Designing a minibinder against a LAGLIDADG homing endonuclease

The target is a homing endonuclease LAGLIDADG domain-containing protein from Pezizomycotina, possibly just one domain of it.

Target sequence: MEKPTVLVSEIPDSNWLVGFVEAEGCFFISIYKSAASKLGYGVRLELIITQHTRDHQLIKILNKHLGCGYITTYKDKTWLQLTVAKFSDIYNIIIPLFNKFSLQGTKNLDFLDFVKAAELMKMKLHLTGEGLEKIRIIKAGMNRGR

Starting binder sequence: MTEEEEKLVEAFYQEVKEFIKYAPDEDPLDFLEDMGNYEDFKDVDFENEEEAKKRILEFAKKLKAEQ

In silico complex, binder last:
Amino acid sequence: MEKPTVLVSEIPDSNWLVGFVEAEGCFFISIYKSAASKLGYGVRLELIITQHTRDHQLIKILNKHLGCGYITTYKDKTWLQLTVAKFSDIYNIIIPLFNKFSLQGTKNLDFLDFVKAAELMKMKLHLTGEGLEKIRIIKAGMNRGR
Amino acid sequence: MTEEEEKLVEAFYQEVKEFIKYAPDEDPLDFLEDMGNYEDFKDVDFENEEEAKKRILEFAKKLKAEQ
């Protein structure tokens, strides 16, 4: 049985970060009504990592190492979240990281679907009816038992 | 300004404000680029409510004219 050896002041390597996201991270595709969209709908991609509030130092270290995202605390909740949702951070930091250091199991399947949606958004195809429908289909596949 | 336009202008403006509130590492132009609106709004200061809503009204009229 392995005990953590990471010192509070030390930044863990990328393999540690990937293992942490494997355990605690979730990839989300959100499609929502939007007055700012010519189609009437926006798309938002998120990586959300949820931790118990007692582990706030750990999530701060993770945030610093990752170099993106923001931490949200909630009144009267015993958990907090690190959220990465800025598209340039998703596309230029998150996706390359997990392409280089692969996730495992169903979380890797979720990641691959997340990448498909991100590639459509990079090409601005989410701004077309056809591309938005493709993203809806991708999202539905992620929800069907994962 | 029609009632429909007024509703769209208010909803659009509030959506930008709510987005900034809940996405502290982004600014209005990040949101607007994601929506395909960067070119229409790249010179707009969303802190100036009057000017922002004027530009959103222009967007609403262009959208209606394209239908």

Every structure and outcome below is a computer prediction, and none has been checked by experiment.

What does Leu63Arg, in the binder's fourth helix, do to the starting design?

Result: The variant scores below the start, which remains the template, meaning the best design so far and the basis for the next variant. Leucine and arginine both rest against the target's Lys38. Placing a positive charge beside a lysine may carry a cost.

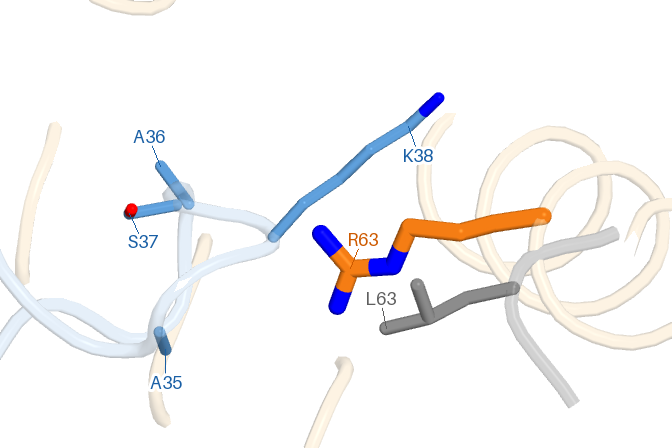
Leu63Arg beside the target's Ala35 to Lys38, with the old side chain in gray, the new one in orange and target residues in blue. The close-ups each come from a single predicted structure, whose polar contacts are dashed; the text follows the consensus of the predictions, so the two can differ.

How does the binder respond to Phe12Arg + Glu15Thr + Asp40Glu?

Result: It ranks far lower, and the model cannot place it reliably. In the template, Phe12 covers the target's Ala35 and Ala36, Glu15 hydrogen-bonds to the target's Ser34 and the Ala35 backbone, and Asp40 only grazes the target's Lys38. Disturbing two contacts with one target loop is a plausible cause, though no single change can be blamed.

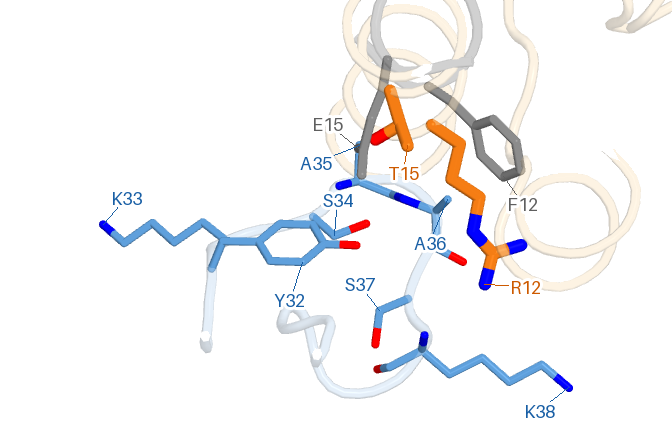
Phe12Arg and Glu15Thr near the target's Tyr32 to Lys38, with the variant laid onto the template's pose.

What happens with Asn37His in the third helix?

Result: Predicted affinity is higher, and this variant becomes the template. Histidine keeps asparagine's hydrogen bond to the backbone of the target's Ala36 and also lies against the target's Lys38, so a ring that can both bond and pack seems to suit the spot. Elsewhere, the binder's Leu8 meets the target's Ala35, while its Phe59 leaves Lys38.

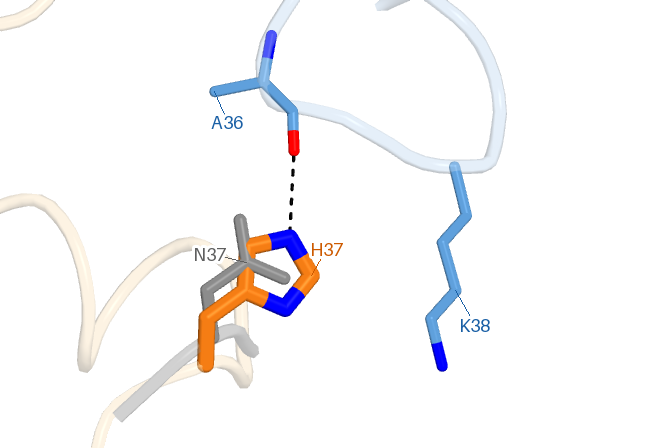
Asn37His with the target's Ala36 and Lys38.

What about Ala23Phe, in the loop after the first helix, combined as Ala23Phe + His37Lys?

Result: The pair scores far below the template. Alanine hardly reached the target's Arg44 and Tyr70. Phenylalanine presses against the target's Tyr70 and Ala85, but the binder's Pro24 and Asp25 lose Tyr70, perhaps pushed aside. Lys37 keeps the backbone hydrogen bond yet gives up the packing on the target's Lys38. Either change could be responsible.

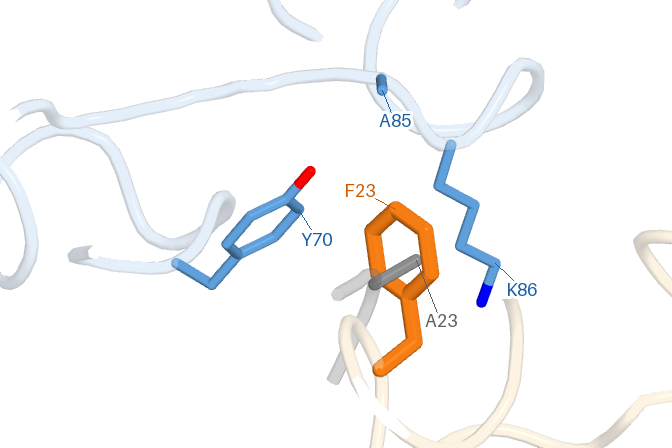
Ala23Phe by the target's Tyr70, Ala85 and Lys86, with the old binder laid onto the new pose.

How does Asp34Tyr in the second helix fare?

Result: It ranks far lower. The binder's backbone still hydrogen-bonds to the target's His126, the new ring meets the target's Phe87, and the binder's Glu33 gains a salt bridge to the target's Lys124. However, the binder's Phe19 leaves the target's Arg44. Extra packing may be a poor exchange for a negative charge on this lysine- and arginine-rich surface.

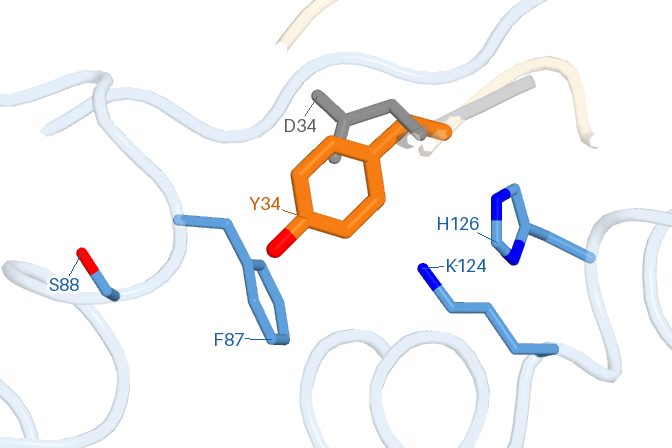
Asp34Tyr among the target's Phe87, Ser88, Lys124 and His126.

What comes of Ala23Asn + Leu63Arg?

Result: This variant scores above the template and replaces it, joining both changes to His37. Asn23 hydrogen-bonds to the target's Arg44, which alanine only brushed, and the binder's Asp34 gains a salt bridge to the same arginine. Arg63 lies against the target's Lys38, as leucine did. Since Leu63Arg alone hurt the starting design, Asn23 is the likelier contributor, but it is never tested by itself.

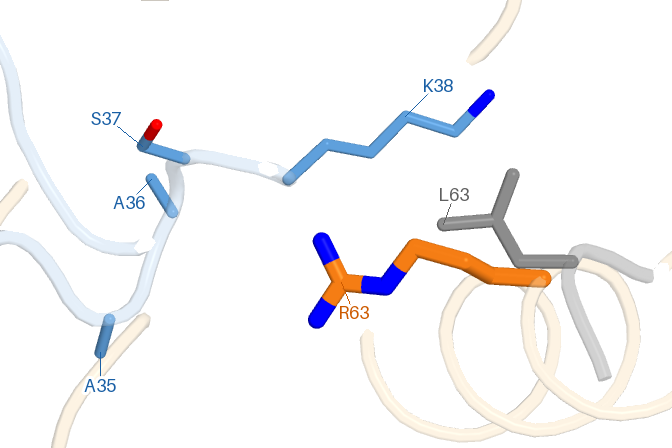
Leu63Arg next to the target's Ala35, Ala36, Ser37 and Lys38.

Where does Phe12Met + Glu26Leu + Glu33Arg rank?

Result: Far below the template, with no dependable bound structure. The changes remove the binder's aromatic ring from the target's Ala36 and the acid that paired with the target's Arg44. They also reverse the charge at binder position 33, whose backbone bonded to the target's Lys124. A more positive binder may be repelled here, although the three effects cannot be separated.

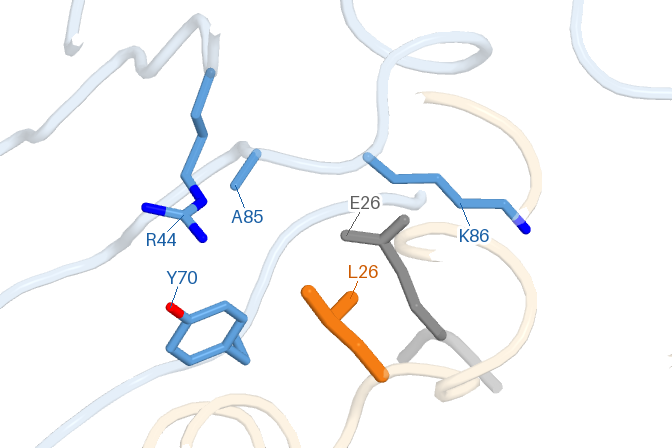
Glu26Leu with the target's Arg44, Tyr70, Ala85 and Lys86.

What is the effect of Glu26Asp + Met35Tyr + Arg63Tyr?

Result: Predicted affinity is much lower. The shorter Asp26 pairs with the target's Lys86 instead of Arg44. Tyr35 hydrogen-bonds to the target's Tyr32, where methionine simply packed, and Tyr63 touches the target's Ala36 as well as Lys38. Meanwhile, the binder's Phe19 and Asn23 lose Arg44, and its Tyr22 trades a backbone hydrogen bond to the target's Tyr70 for packing. The weakened hold on Arg44 may outweigh the additions.

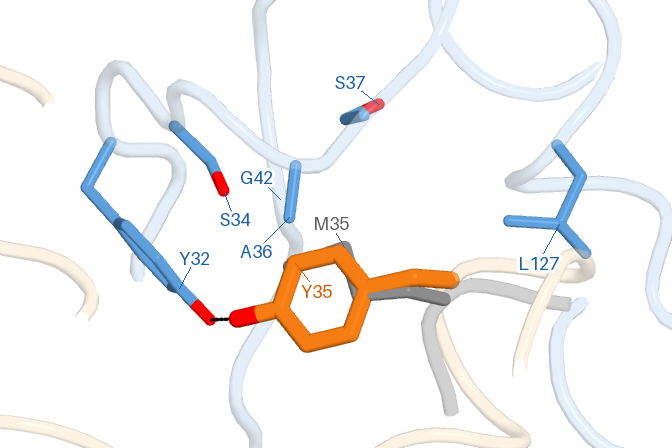
Met35Tyr among the target's Tyr32, Ser34, Ala36, Ser37, Gly42 and Leu127.

What does Phe12Tyr, in the first helix, do?

Result: The variant scores far below the template. The ring keeps the target's Ala36 but loses Ala35, and the binder's Phe19 and Pro24 come away from the target's Arg44 and Tyr70. New contacts from the binder's Asp30, His37 and Arg63 do not compensate. The added hydroxyl may sit poorly beside the nonpolar alanines and shift the binder.

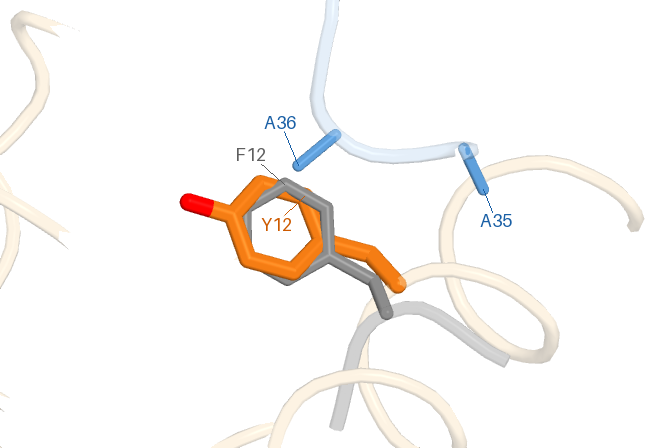
Phe12Tyr against the target's Ala35 and Ala36.

And the same substitution in the fourth helix, Phe59Tyr?

Result: It ranks lower. Phenylalanine had no lasting contact with the target, and tyrosine only skims the target's Ala36, Ser37 and Lys38. The larger effects are distant: the binder's Glu26 gains the target's Tyr70 and its Asp30 gains the target's Lys86, while binder residues Phe19 and Asn23 lose Arg44 and Tyr22 loses its bond to Tyr70. The trade appears unfavorable here.

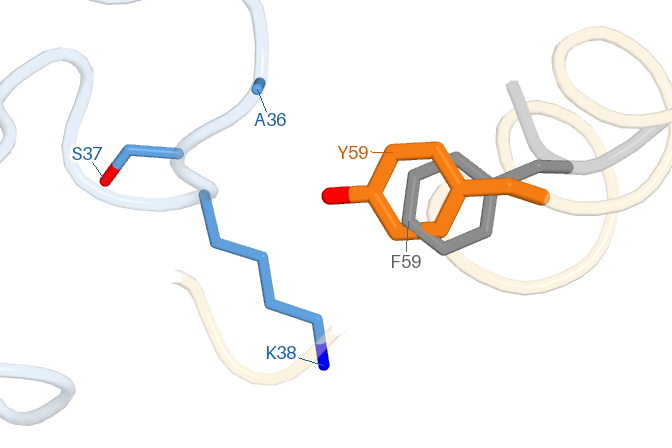
Phe59Tyr near the target's Ala36, Ser37 and Lys38.

How does Asn23Met + Glu33Asp compare?

Result: Predicted affinity is lower. Methionine cannot replace asparagine's hydrogen bond to the target's Arg44 and makes only glancing contact with the area. Asp33 keeps the backbone bond to the target's Lys124 and adds a salt bridge to it. The lost bond is a reasonable suspect, but neither change is isolated.

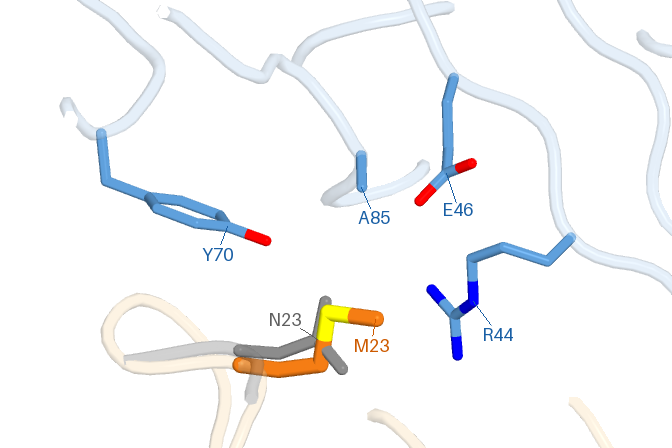
Asn23Met with the target's Arg44, Glu46, Tyr70 and Ala85.

What follows from Asp34Lys?

Result: The variant ranks far lower and finds no convincing position on the target. Aspartate had a salt bridge to the target's Arg44 and a backbone bond to the target's His126. Lysine would bring like charges together. Along with the tyrosine variant, this suggests that binder position 34 prefers a short acid.

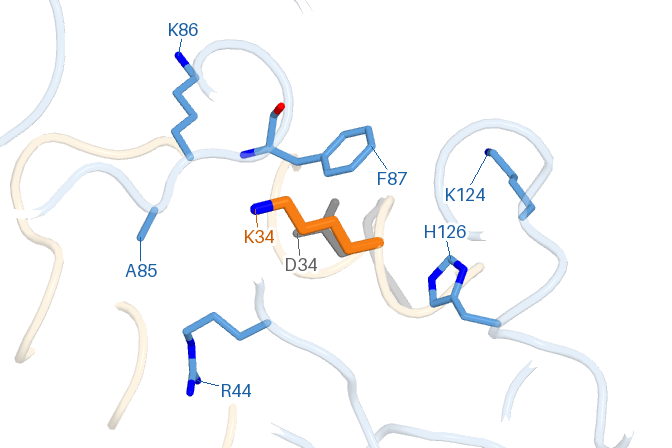
Asp34Lys amid the target's Arg44, Ala85, Lys86, Phe87, Lys124 and His126.

How does Tyr22Phe + Glu33Lys + Met35Ala perform?

Result: It scores far below the template, and its placement is uncertain. Binder residues 22 and 33 bonded to the target's Tyr70 and Lys124 through backbone atoms, which new side chains could in principle preserve. But Lys33 adds positive charge near Lys124, and alanine removes most of the side chain that packed against the target's Tyr32, Ala36 and Ser37. Either or both may matter.

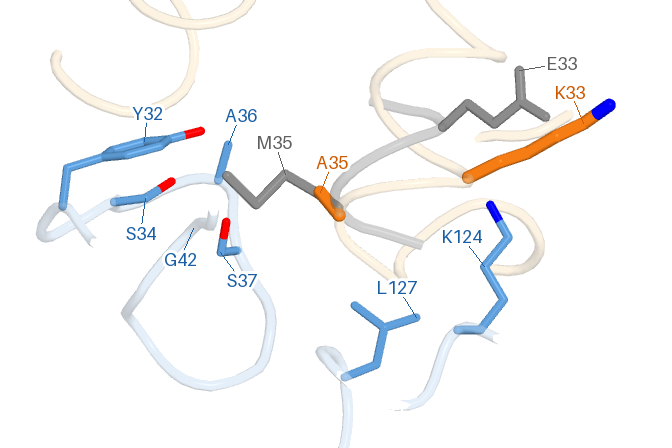
Met35Ala and Glu33Lys with target residues including Tyr32, Ala36, Ser37 and Lys124.

What does Phe19Tyr + Tyr22Met do at the end of the first helix?

Result: Predicted affinity is far lower. Phe19 lay against the target's Arg44, whereas Tyr19 just grazes the target's Lys86. Met22 touches the target's Tyr70 without the former backbone hydrogen bond. The binder's Glu26 and Asp34 both lose their salt bridges to Arg44, which probably accounts for much of the drop.

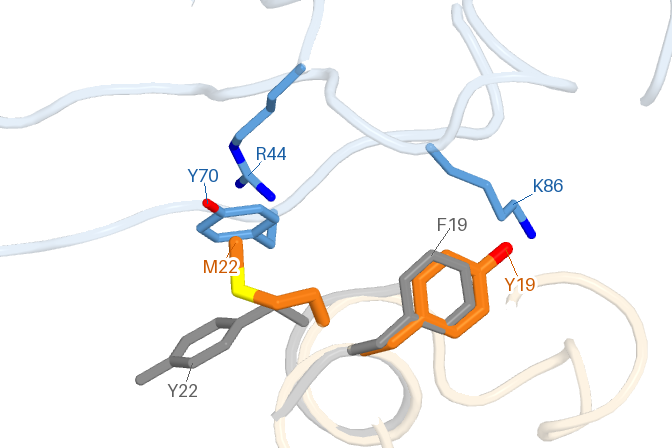
Phe19Tyr and Tyr22Met by the target's Arg44, Tyr70 and Lys86, with the old binder laid onto the new pose.

What happens with Asp25Asn + Met35Leu + Phe59Tyr?

Result: The variant ranks higher, and all three changes enter the template. Asn25 still rests on the target's Tyr70 but no longer holds a negative charge near the target's Asp89. Leu35 sits more loosely than methionine by the target's Tyr32, Ala36 and Ser37, and Tyr59 scarcely reaches the target.

The distant rearrangement seen with Phe59Tyr alone returns, including the hydrogen bond from the binder's Glu26 to Tyr70. That variant ranked lower, so the difference lies with Asn25, Leu35 or both. Relief of repulsion is plausible, though some lower-ranking variants also lost that close approach to Asp89.

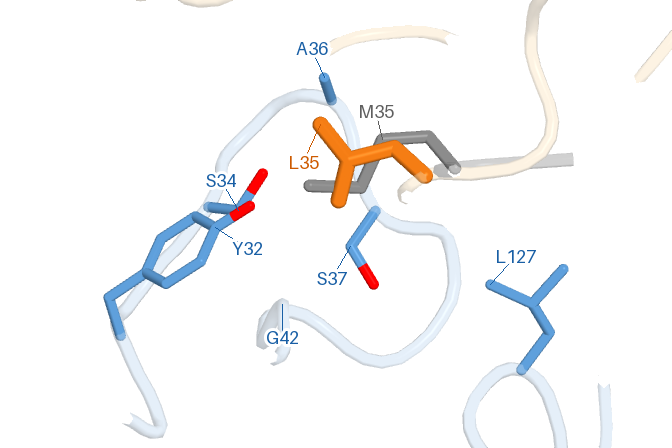
Met35Leu among the target's Tyr32, Ser34, Ala36, Ser37, Gly42 and Leu127.

How does Glu26Trp, in the binder's loop, fare?

Result: It scores far below the template. Tryptophan still hydrogen-bonds and packs with the target's Tyr70 and adds the target's Ala85, but it cannot form the salt bridge to Arg44. The binder's Asp34 also leaves the target's Met121. Every variant replacing Glu26 ranks far lower, consistent with a need for both its charge and its reach.

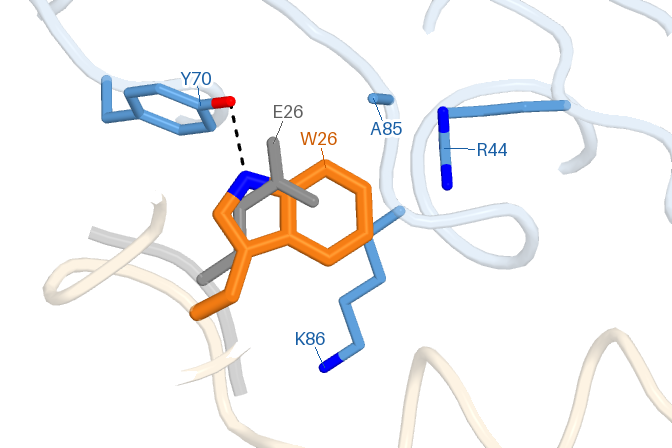
Glu26Trp with the target's Arg44, Tyr70, Ala85 and Lys86.

What is the effect of Glu15Phe in the first helix?

Result: The variant ranks far lower, and the model settles on no trustworthy complex. Glutamate hydrogen-bonded to the target's Ser34 and to the backbone of Ala35 and Ala36. A phenyl ring cannot make those bonds and would probably leave the loop's polar groups without partners.

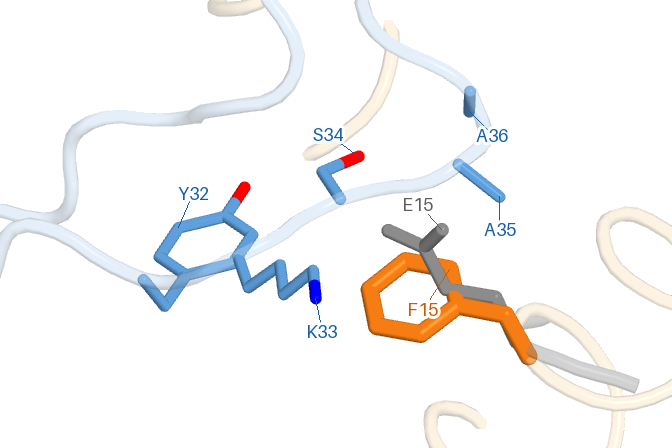
Glu15Phe beside the target's Tyr32 to Ala36, with the variant laid onto the template's pose.

What about Glu15Gln at the same position?

Result: It scores about level with the template, which is kept. Glutamine retains the target's Ser34 and bonds to the backbone of the target's Lys33 instead of Ala35 and Ala36. The binder's Tyr59 and Arg63 add backbone bonds along the same loop. Hydrogen bonding at this length seems to matter more here than charge.

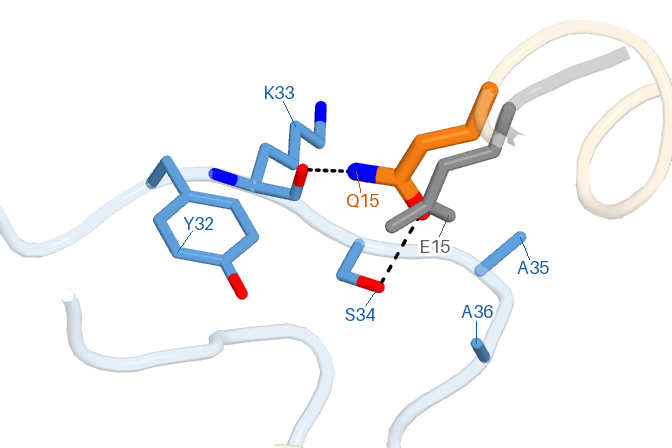
Glu15Gln beside the target's Tyr32 to Ala36.

The best design overall carries Ala23Asn + Asp25Asn + Met35Leu + Asn37His + Phe59Tyr + Leu63Arg. It ranks far above the start, and its interface is predicted with confidence.

Final binder sequence: MTEEEEKLVEAFYQEVKEFIKYNPNEDPLDFLEDLGHYEDFKDVDFENEEEAKKRILEYAKKRKAEQ

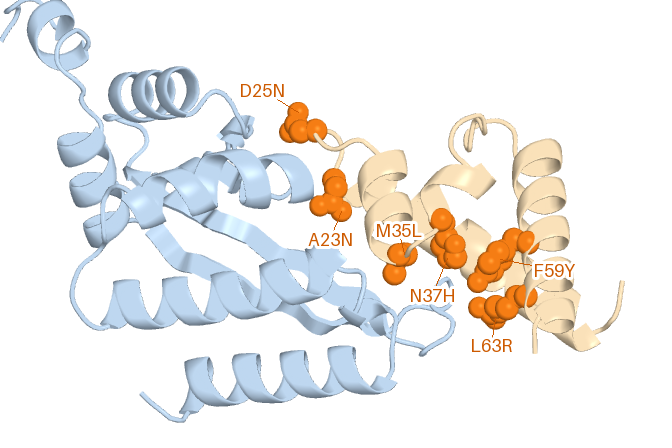
The final complex, with the target in pale blue, the binder in pale orange and side chains that differ from the start as orange spheres.

So what does this target want from a binder? Along the target's Ser34 to Lys38 loop, the predictions favor phenylalanine at binder position 12, a long hydrogen-bonding glutamate or glutamine at 15, and histidine at 37. On the basic surface around the target's Arg44, they favor glutamate at binder position 26, reaching both Arg44 and Tyr70, and aspartate at 34, which finally sits by the target's Met121 and His126. Support is weaker for asparagine at 23 and 25 and leucine at 35, which arrived in combinations, and weaker still for Tyr59 and Arg63, each unfavorable alone.

The predictions argue against positive charge at binder position 34 and, less directly, at 33. They also disfavor a hydroxyl on the ring at 12 and aromatic replacements at 15, 26 or 34, where added bulk is a poor substitute for a well-placed polar group.